Substitutions in an antibody Fv modelled against a clam acetylcholine receptor subunit

A lysine on one strand of the target sits where the antibody's heavy and light chains meet, hydrogen-bonded to the backbone of both. The target is an acetylcholine receptor subunit beta-like protein from Ruditapes philippinarum, possibly a single domain of it. Nothing here is measured: the structures are predicted, and each outcome reflects a computed rating of the interface.

Target sequence: MENLHMSLFTGYNKNVRPITDQSLTIDVKVFMFIKSIKEFDEVDEKFAFVAALQLHWMDEKLRWDKKLNGGIEQITVSYDDVWVPELTLSSPSSKGTTIGKSSDRIRVNDWGETEWMPAGLIESTCNVNANKFPFDTQSCDIKFMSLGYKSNEVNLVAGVQYIVYSPHALWDVTGSAVKTTLLGSDHEVEITFTI

Starting design: VH: QVQLVQSGAELKKPGASVKLSCKASGYTDTDYIISWVKQATGQGLEWIGEINQKYGPAYYNEKFKGRATLTADKSTSTAYMELRSLRSEDSAVYFCARDHMIFAFDIWGTGTTVTVSS VL: DIQMTQSPSSLSASVGDRVTITCKASDHVHTFYAWYQQKPGQAPRLLISGQRRLRTGVPSRFSGSGTGKDYTLTISSLQPEDFATYYCQQVLEQPFTFGGGTKVEIK

In silico complex, binder last:
């Protein structure tokens, strides 16, 4: 394990996109798991979610022959050691929130398939639909953008959204939708939940 | 060496149920997705659904929702598919497959033949 | 649902021929697709993921490409062991749909 890690990361530059042909785009598949809804602020129509993102991409620089490496099919590496897509949550704050911490673990298999699962409290702005009073619905948006990369360098592709939900929540998630939008040269993924 | 070992062939009457198993061997990590795929004789492949053993629920192709139930037992690394209210068109080979990180189905079981006849 | 329309449904070819199989997706699937080979009585076998990756043990005569919504499997020089049915699959959005298959037969 230690020898494989040393072999893989000798000469590895986490600041360079891990693709042999730098003219190509890295596609990053984005999933979200909603664990619970936290009521937040009714006056501002804001809800908070406990959620995890699941991000998948290919790292062409982190491949190995498992036969030559003791049959190891998968390793876990530190967030600080490996290239990751630079994602920022869109938020009411002017600075936004960069996703990722030094304590995050990243899984890589012998083909370079890479999985990262950052988790946390996500704040969202919602639009109220009161057409069935008193059973109001709200559409809540969670937005991500690739701050460090243009859309032709890193492409965020939202897949199916998985919902794992606490039975004690006042609100039920009744639908989800995903939209990908270009904002200038930046890429934004919008995930909408209907509550 | 990772393998998916599927249960043996089943012969059922219309209206019965069947529960198929898919046991992973050659590794101890259970944080992967198992998909189920139907192939009727001489036909193509049809995705039935998946179960994520790490985060919980199963997801289904709408065509099978209400009749198929996917479960998993983490302690034995075994995934299950139950298909209820069997009809003659349910006669098929049913495969399980590992979808590691949602990139492709990289490991397939050998398939379980289900025959539904009166 | 994203549909994968695979063509041709069958073809006859000789050993040594260059064979091309196409899947057209109803929406962009980017690199989230795969190609499988299936021989009679066997499970499908992964040939290529959408990152143009040959899986271990897959001969280099197999290649894949994508342009727009069209995704192509090419066999540069057909061998006797390549007579099989081939399937594409999109893995971007559930249900993870397959193409209808292409049966490659000896001429």
């Amino acid at each position: 394990m230690e020898n494989l890690h040393m072999s893989l990361f000798t000469g590895y530059n986490k600041n360079v996109r891990p693709i042999t042909d730098q003219s190509l785009t890295i596609d990053v598949k984005v999933f979200m798991f909603i664990k619970s809804i936290k009521e937040f602020d009714e006056v501002d129509e804001k809800f908070a979610f406990v959620a995890a993102l699941q991000l998948h991409w290919m790292d062409e620089k982190l491949r190995w022959d498992k036969k030559l490496n003791g049959g190891i099919e998968q390793i876990t590496v530190s967030y600080d050691d490996v290239w990751v897509p630079e994602l920022t949550l869109s938020s009411p704050s002017s600075k936004g929130t960069t996703i990722g911490k030094s304590s995050d673990r990243i899984r890589v298999n012998d083909w370079g398939e890479t999985e990262w699962m950052p988790a946390g409290l996500i704040e969202s702005t919602c639009n109220v639909n009161a057409n069935k009073f008193p059973f109001d619905t709200q559409s809540c948006d969670i937005k991500f953008m690739s701050l460090g990369y243009k859309s032709n360098e890193v492409n965020l592709v939202a897949g199916v959204q998985y919902i794992v939900y606490s039975p004690h929540a006042l609100w039920d998630v009744t639908g989800s939708a995903v939209k990908t939008t270009l904002l200038g040269s930046d890429h934004e993924v919008e995930i909408t939940f209907t509550i | 060496q990772v393998q998916l070992v599927q249960s043996g062939a089943e012969l059922k009457k219309p209206g019965a149920s069947v529960k198929l198993s898919c046991k992973a061997s050659g590794y101890t990590d259970t944080d992967y997705i198992i998909s189920w795929v139907k192939q009727a004789t001489g036909q193509g492949l049809e995705w039935i659904g998946e179960i994520n053993q790490k985060y919980g629920p199963a997801y289904y192709n709408e065509k099978f929702k209400g009749r198929a139930t996917l479960t998993a037992d983490k302690s034995t690394s075994t995934a299950y598919m139950e298909l209820r209210s069997l009809r003659s068109e349910d006669s098929a080979v049913y495969f399980c497959a590992r979808d590691h990180m949602i990139f492709a189905f990289d490991i397939w079981g050998t398939g379980t033949t289900v025959t539904v006849s009166s | 649902d994203i549909q994968m329309t695979q063509s041709p449904s069958s073809l006859s070819a000789s050993v040594g021929d260059r064979v091309t199989i196409t899947c057209k997706a109803s929406d962009h699937v980017h690199t989230f697709y795969a190609w499988y080979q299936q021989k009679p009585g066997q499970a499908p076998r992964l040939l290529i993921s959408g990152q143009r990756r040959l899986r271990t043990g897959v001969p280099s005569r197999f290649s894949g490409s994508g342009t727009g919504k069209d995704y192509t499997l090419t066999i540069s020089s057909l061998q006797p062991e390549d007579f099989a049915t081939y399937y594409c699959q999109q893995v971007l959005e559930q249900p993870f749909t397959f193409g209808g298959g292409t049966k490659v037969e000896i001429k």

Numbering runs sequentially along each chain rather than by an antibody scheme. Antibody residues are marked heavy or light, and all others belong to the target. Each step is compared with the working design, the best so far.

Step 1 changes heavy lysine 54, in CDR-H2, to arginine. The lysine has no stable contact with the target. The variant ranks higher and becomes the working design. The arginine forms a salt bridge with Glu115, probably helped by its broad guanidinium group. This apparently outweighs its closeness to the like-charged Arg107 and the loss of heavy Asp31's salt bridge to that residue.

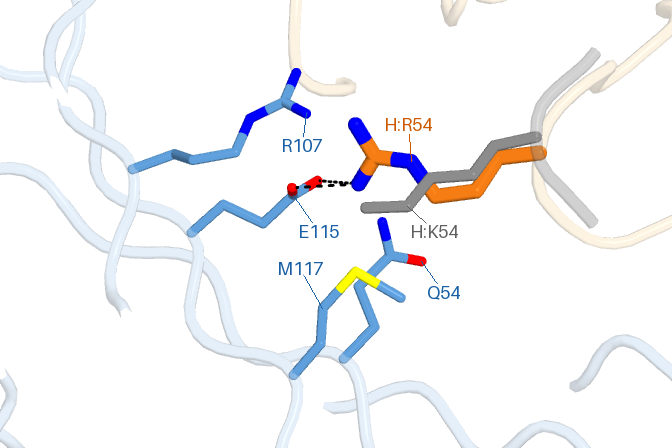
Heavy lysine 54 to arginine near Arg107 and Glu115, with the old side chain gray, the new one orange and target residues blue. Here and below, any dashes link polar atoms that lie close in one sampled model; a bond that most other predictions lack is treated as absent in the text.

Step 2 pairs heavy tyrosine 59 to leucine with light phenylalanine 32 to tyrosine. Heavy Tyr59 rests on Tyr162, while light Phe32, in CDR-L1, lies against Asp27, Lys29 and Val157. The pair ranks far lower. The leucine still meets Tyr162, but light Tyr32 loses Asp27, and hydrogen bonds from light His30 to Asn155 and from the light Thr31 backbone to Asp27 disappear. The added hydroxyl may displace CDR-L1, though either substitution could be responsible.

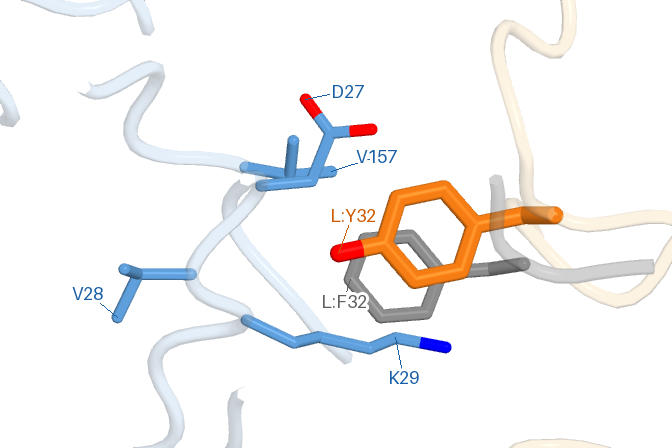
Light phenylalanine 32 to tyrosine, beside Asp27, Lys29 and Val157.

Step 3 takes heavy methionine 101, in CDR-H3, to isoleucine. The methionine lies among Gln74, Arg107, Asn109, Glu113 and Glu115, and its backbone hydrogen-bonds to His56. This design ranks far lower. Isoleucine touches only His56, without the hydrogen bond. A short, branched side chain probably cannot thread between these residues as flexible methionine does.

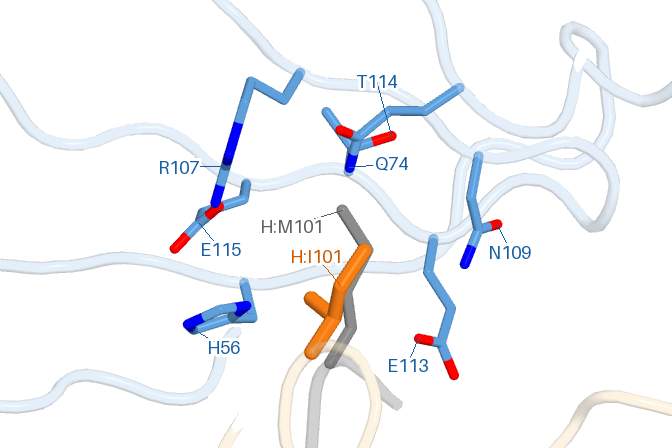
Heavy methionine 101 to isoleucine, among His56, Arg107, Asn109 and Glu113.

Step 4 combines heavy arginine 54 to aspartate with heavy tyrosine 59 to phenylalanine, altering the partners of Glu115 and Tyr162, respectively. The result ranks lower. Aspartate finds no lasting contact, and phenylalanine only grazes Tyr162. Losing the salt bridge and placing an acid near Glu115 is a plausible cost, but the missing hydroxyl may also matter.

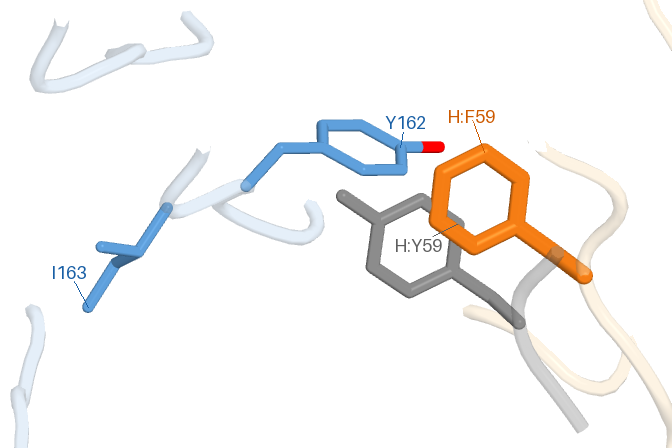
Heavy tyrosine 59 to phenylalanine, next to Tyr162 and Ile163.

Step 5 changes heavy arginine 98 to leucine and light phenylalanine 32 to leucine. The arginine forms a salt bridge with Glu73, and the ring lies on Asp27, Lys29 and Val157. The variant ranks far lower, with no reliable placement on the target. Removing the charge, the ring or both could account for this.

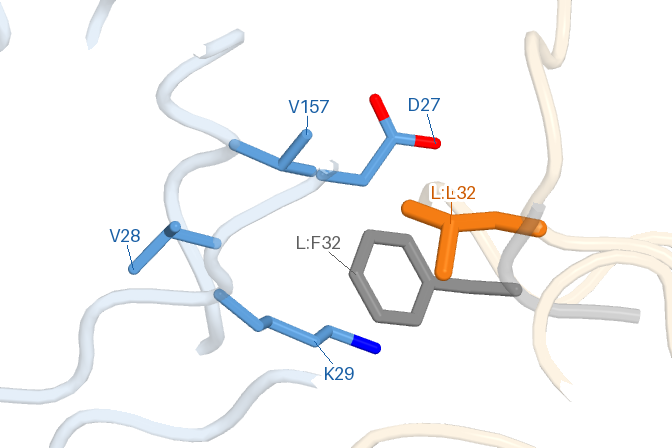
Light phenylalanine 32 to leucine, with Asp27, Lys29 and Val157.

Step 6 converts light leucine 92, which sits in CDR-L3 against Val157, to isoleucine. The design ranks far lower, and its docking is too uncertain to assign contacts. The two side chains are isomers, so shape is the likely issue: branching beside the backbone may disturb the loop where light Val91 hydrogen-bonds to Lys29.

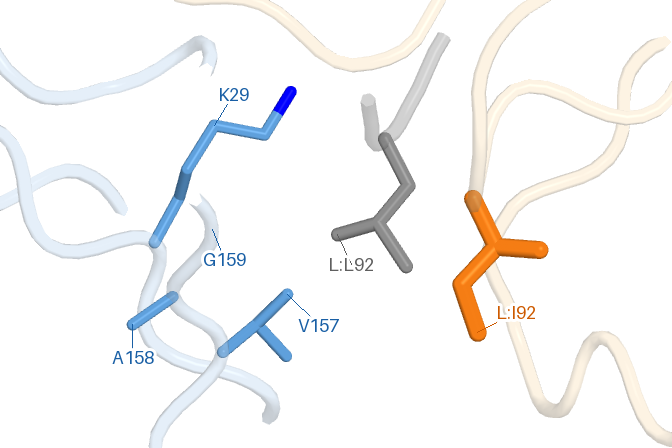
Light leucine 92 to isoleucine, near Lys29 and Val157.

Step 7 joins heavy histidine 100 to serine with light arginine 53 to asparagine. The histidine leans on Asn109, and the arginine has no persistent contact in the working design. The pair ranks higher, and both substitutions are carried forward. Serine hydrogen-bonds to Glu113 and asparagine settles against Met58. Light Arg55 now pairs with Glu113, while light Arg52 leaves Glu113 and Trp111 for Glu60. The smaller side chains may allow this rearrangement, although neither can be credited alone.

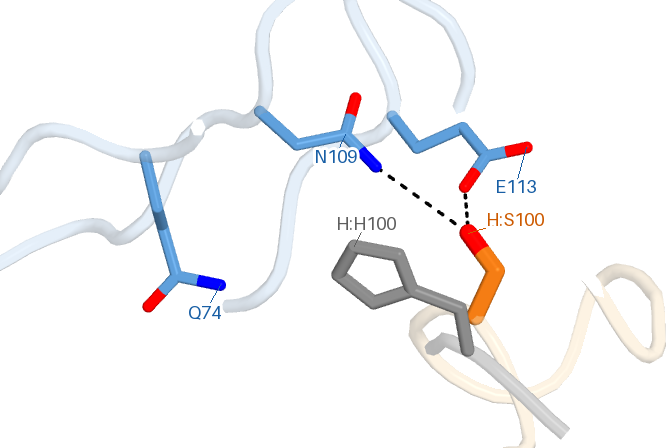
Heavy histidine 100 to serine, beside Gln74, Asn109 and Glu113.

Step 8 changes light histidine 30 to phenylalanine. The histidine hydrogen-bonds to Asn155 and covers Val157. The variant ranks about level and is not kept. Phenylalanine retains Val157 without the hydrogen bond, and heavy Asp29 gains a salt bridge to Arg107. Ring packing may be enough here, or the distant gain may compensate.

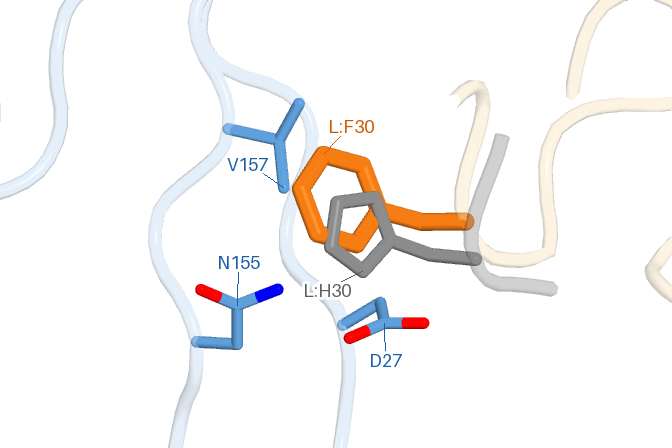
Light histidine 30 to phenylalanine, near Asn155 and Val157.

Step 9 makes light phenylalanine 32 to methionine and light glutamine 94 to valine. The ring spans Asp27, Lys29 and Val157, and the glutamine touches Val160. Together they rank far lower. Methionine loses Asp27, valine falls out of contact, and heavy Met101 slips from Gln74 and Asn109. Every replacement of light Phe32 accompanies a large drop, suggesting that its ring fits closely, but each comes with a second substitution.

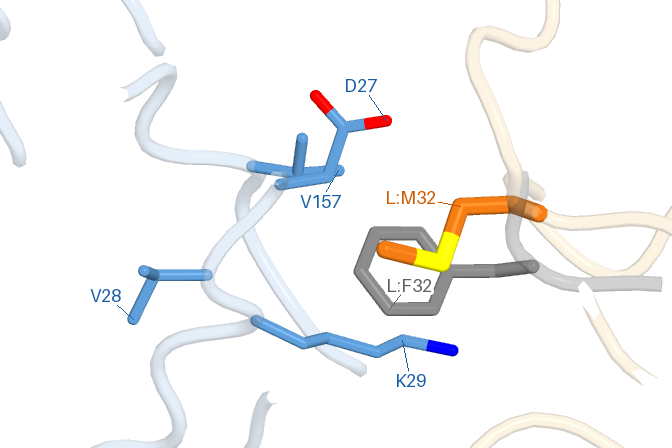
Light phenylalanine 32 to methionine, with Asp27, Lys29 and Val157.

Step 10 takes light arginine 55, in CDR-L2, to glutamate. The arginine lies on Trp111 and forms a salt bridge with Glu113. The ranking is essentially unchanged, and the working design stands. Glutamate merely brushes Trp111, but light Arg52 moves from Glu60 to take over both contacts, which may cushion the charge reversal.

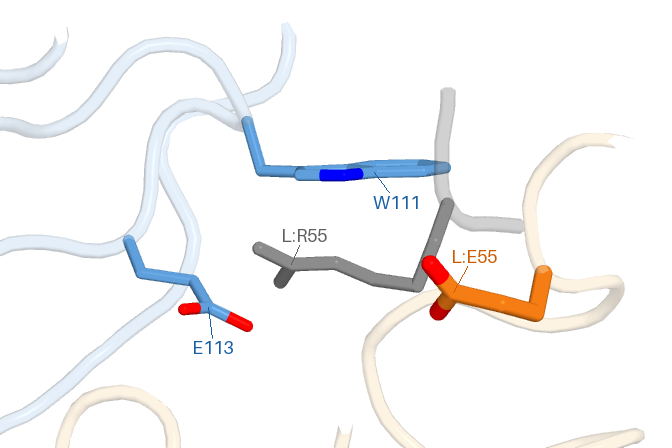
Light arginine 55 to glutamate, beside Trp111 and Glu113.

Step 11 couples heavy tyrosine 55 to histidine with light asparagine 53 to isoleucine. The tyrosine rests on Phe33 and Met117, and the asparagine on Met58. The pair ranks about the same and is not adopted. Histidine loses contact, whereas isoleucine reaches both Met58 and Trp111, and heavy Phe103 gains Met58. Nonpolar packing gained on one side may balance that lost on the other.

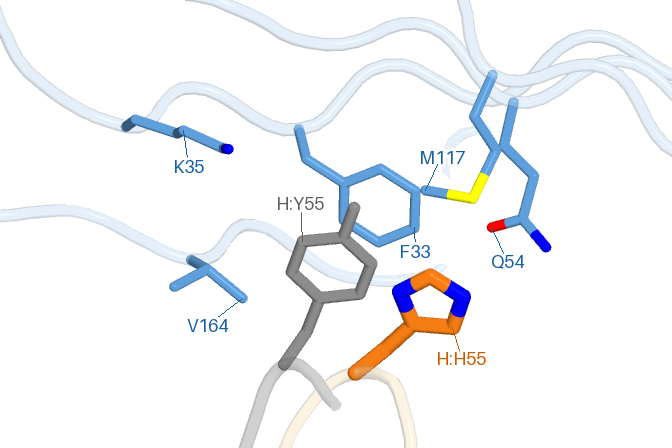
Heavy tyrosine 55 to histidine, near Phe33 and Met117.

Step 12 changes light arginine 55, the partner of Trp111 and Glu113, to leucine. This variant ranks lower. Leucine holds no consistent contact, light Arg52 loses Glu60, and heavy Met101 loses Gln74. Since glutamate is tolerated, the position may need polarity more than positive charge.

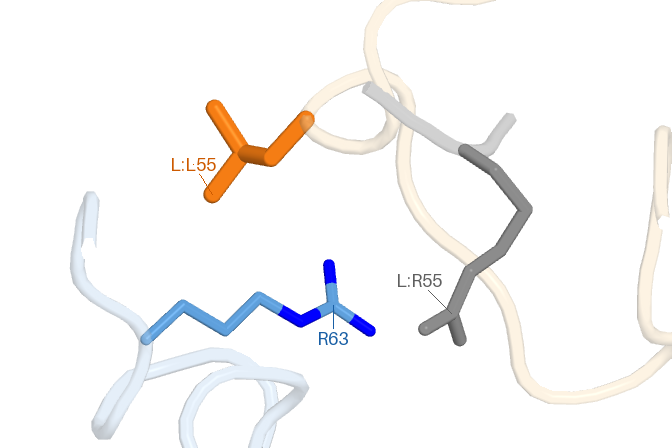
Light arginine 55 to leucine near Arg63, with the old binder overlaid on the new pose.

Step 13 combines heavy serine 100 to aspartate with light arginine 52 to alanine. The serine hydrogen-bonds to Glu113, and the arginine pairs with Glu60. The design ranks far lower and has no dependable pose. Adding an acid and removing a base probably both work against this acidic patch, though their effects cannot be separated.

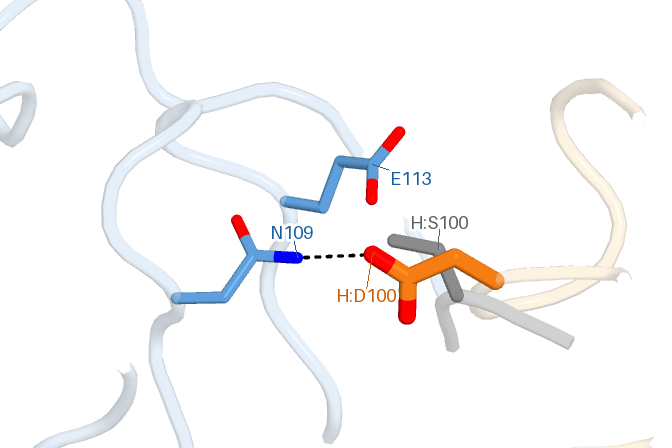
Heavy serine 100 to aspartate, beside Asn109 and Glu113.

Step 14 pairs heavy threonine 30 to leucine with light arginine 55 to leucine. The threonine only skims Gln74, while the arginine engages Trp111 and Glu113. The combination ranks lower. Heavy Leu30 makes no stable contact. Light Leu55 now reaches Trp111 and light Arg52 switches to Glu113, but light His30 loses Asn155. The decline resembles that with light Leu55 alone, so restoring these contacts appears insufficient.

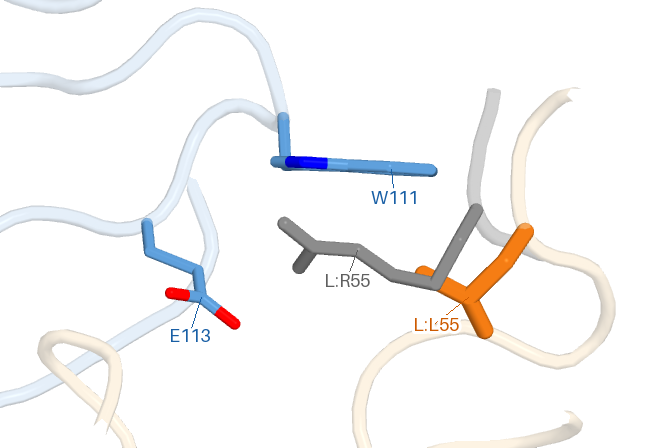
Light arginine 55 to leucine, with Trp111 and Glu113.

Step 15 changes heavy asparagine 52 to serine and heavy isoleucine 102 to leucine. In the working design the old residues make only marginal contact, with Tyr162 and Lys29 respectively. The pair ranks higher and is kept. Serine stays clear of the target, while leucine nestles against Phe31 and His56 and hydrogen-bonds to Lys29 through its backbone. Heavy Phe103 gains Met58, light Glu93 gains Val160, and heavy Asp31 pairs with Arg107. Leucine's more distant branch point plausibly seats CDR-H3 better, though serine may contribute indirectly.

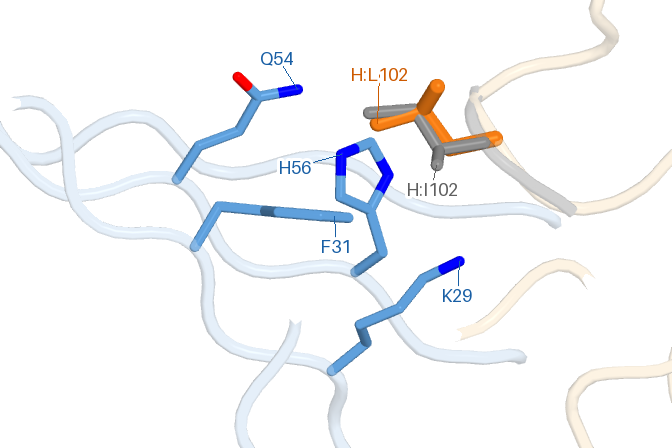
Heavy isoleucine 102 to leucine, among Lys29, Phe31 and His56.

This design is the best overall, carrying heavy Ser52, Arg54, Ser100 and Leu102 and light Asn53. It ranks far higher than the start, and its predicted interface is of moderate confidence.

Final design: VH: QVQLVQSGAELKKPGASVKLSCKASGYTDTDYIISWVKQATGQGLEWIGEISQRYGPAYYNEKFKGRATLTADKSTSTAYMELRSLRSEDSAVYFCARDSMLFAFDIWGTGTTVTVSS VL: DIQMTQSPSSLSASVGDRVTITCKASDHVHTFYAWYQQKPGQAPRLLISGQRNLRTGVPSRFSGSGTGKDYTLTISSLQPEDFATYYCQQVLEQPFTFGGGTKVEIK

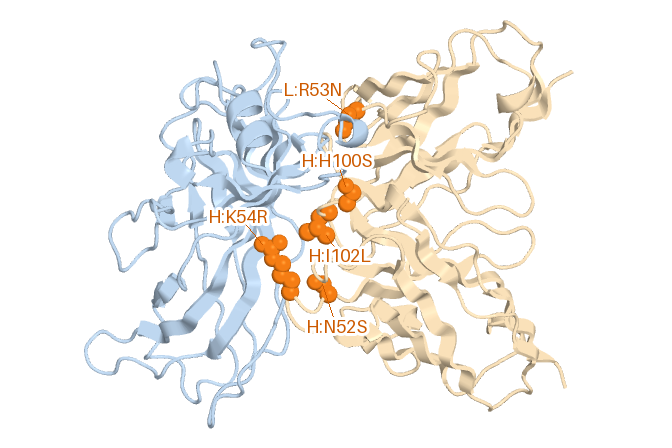
The final complex, with the target pale blue, the binder pale orange and side chains that differ from the start as orange spheres.

The predictions favor a closely fitted CDR-H3 at the center of this site: a small hydroxyl at heavy 100 for Asn109 and Glu113, flexible methionine at heavy 101, leucine at heavy 102 against Phe31, and the untested heavy Phe103 over His56, Trp57 and Met58. Light Phe32 and Leu92 cover Lys29 and Val157. Around this core, arginines at heavy 54, heavy 98 and light 52 meet Glu115, Glu73 and Glu60. Light 55 appears to prefer a polar side chain, while light 30 accepts either ring tried.

The clearest things to avoid are isoleucine at heavy 101 or light 92 and leucine at light 55. On the weaker evidence of paired substitutions, the predictions also disfavor replacing light Phe32 or heavy Tyr59, removing heavy Arg98 or light Arg52, and placing aspartate at heavy 54 or 100, near the target's glutamates.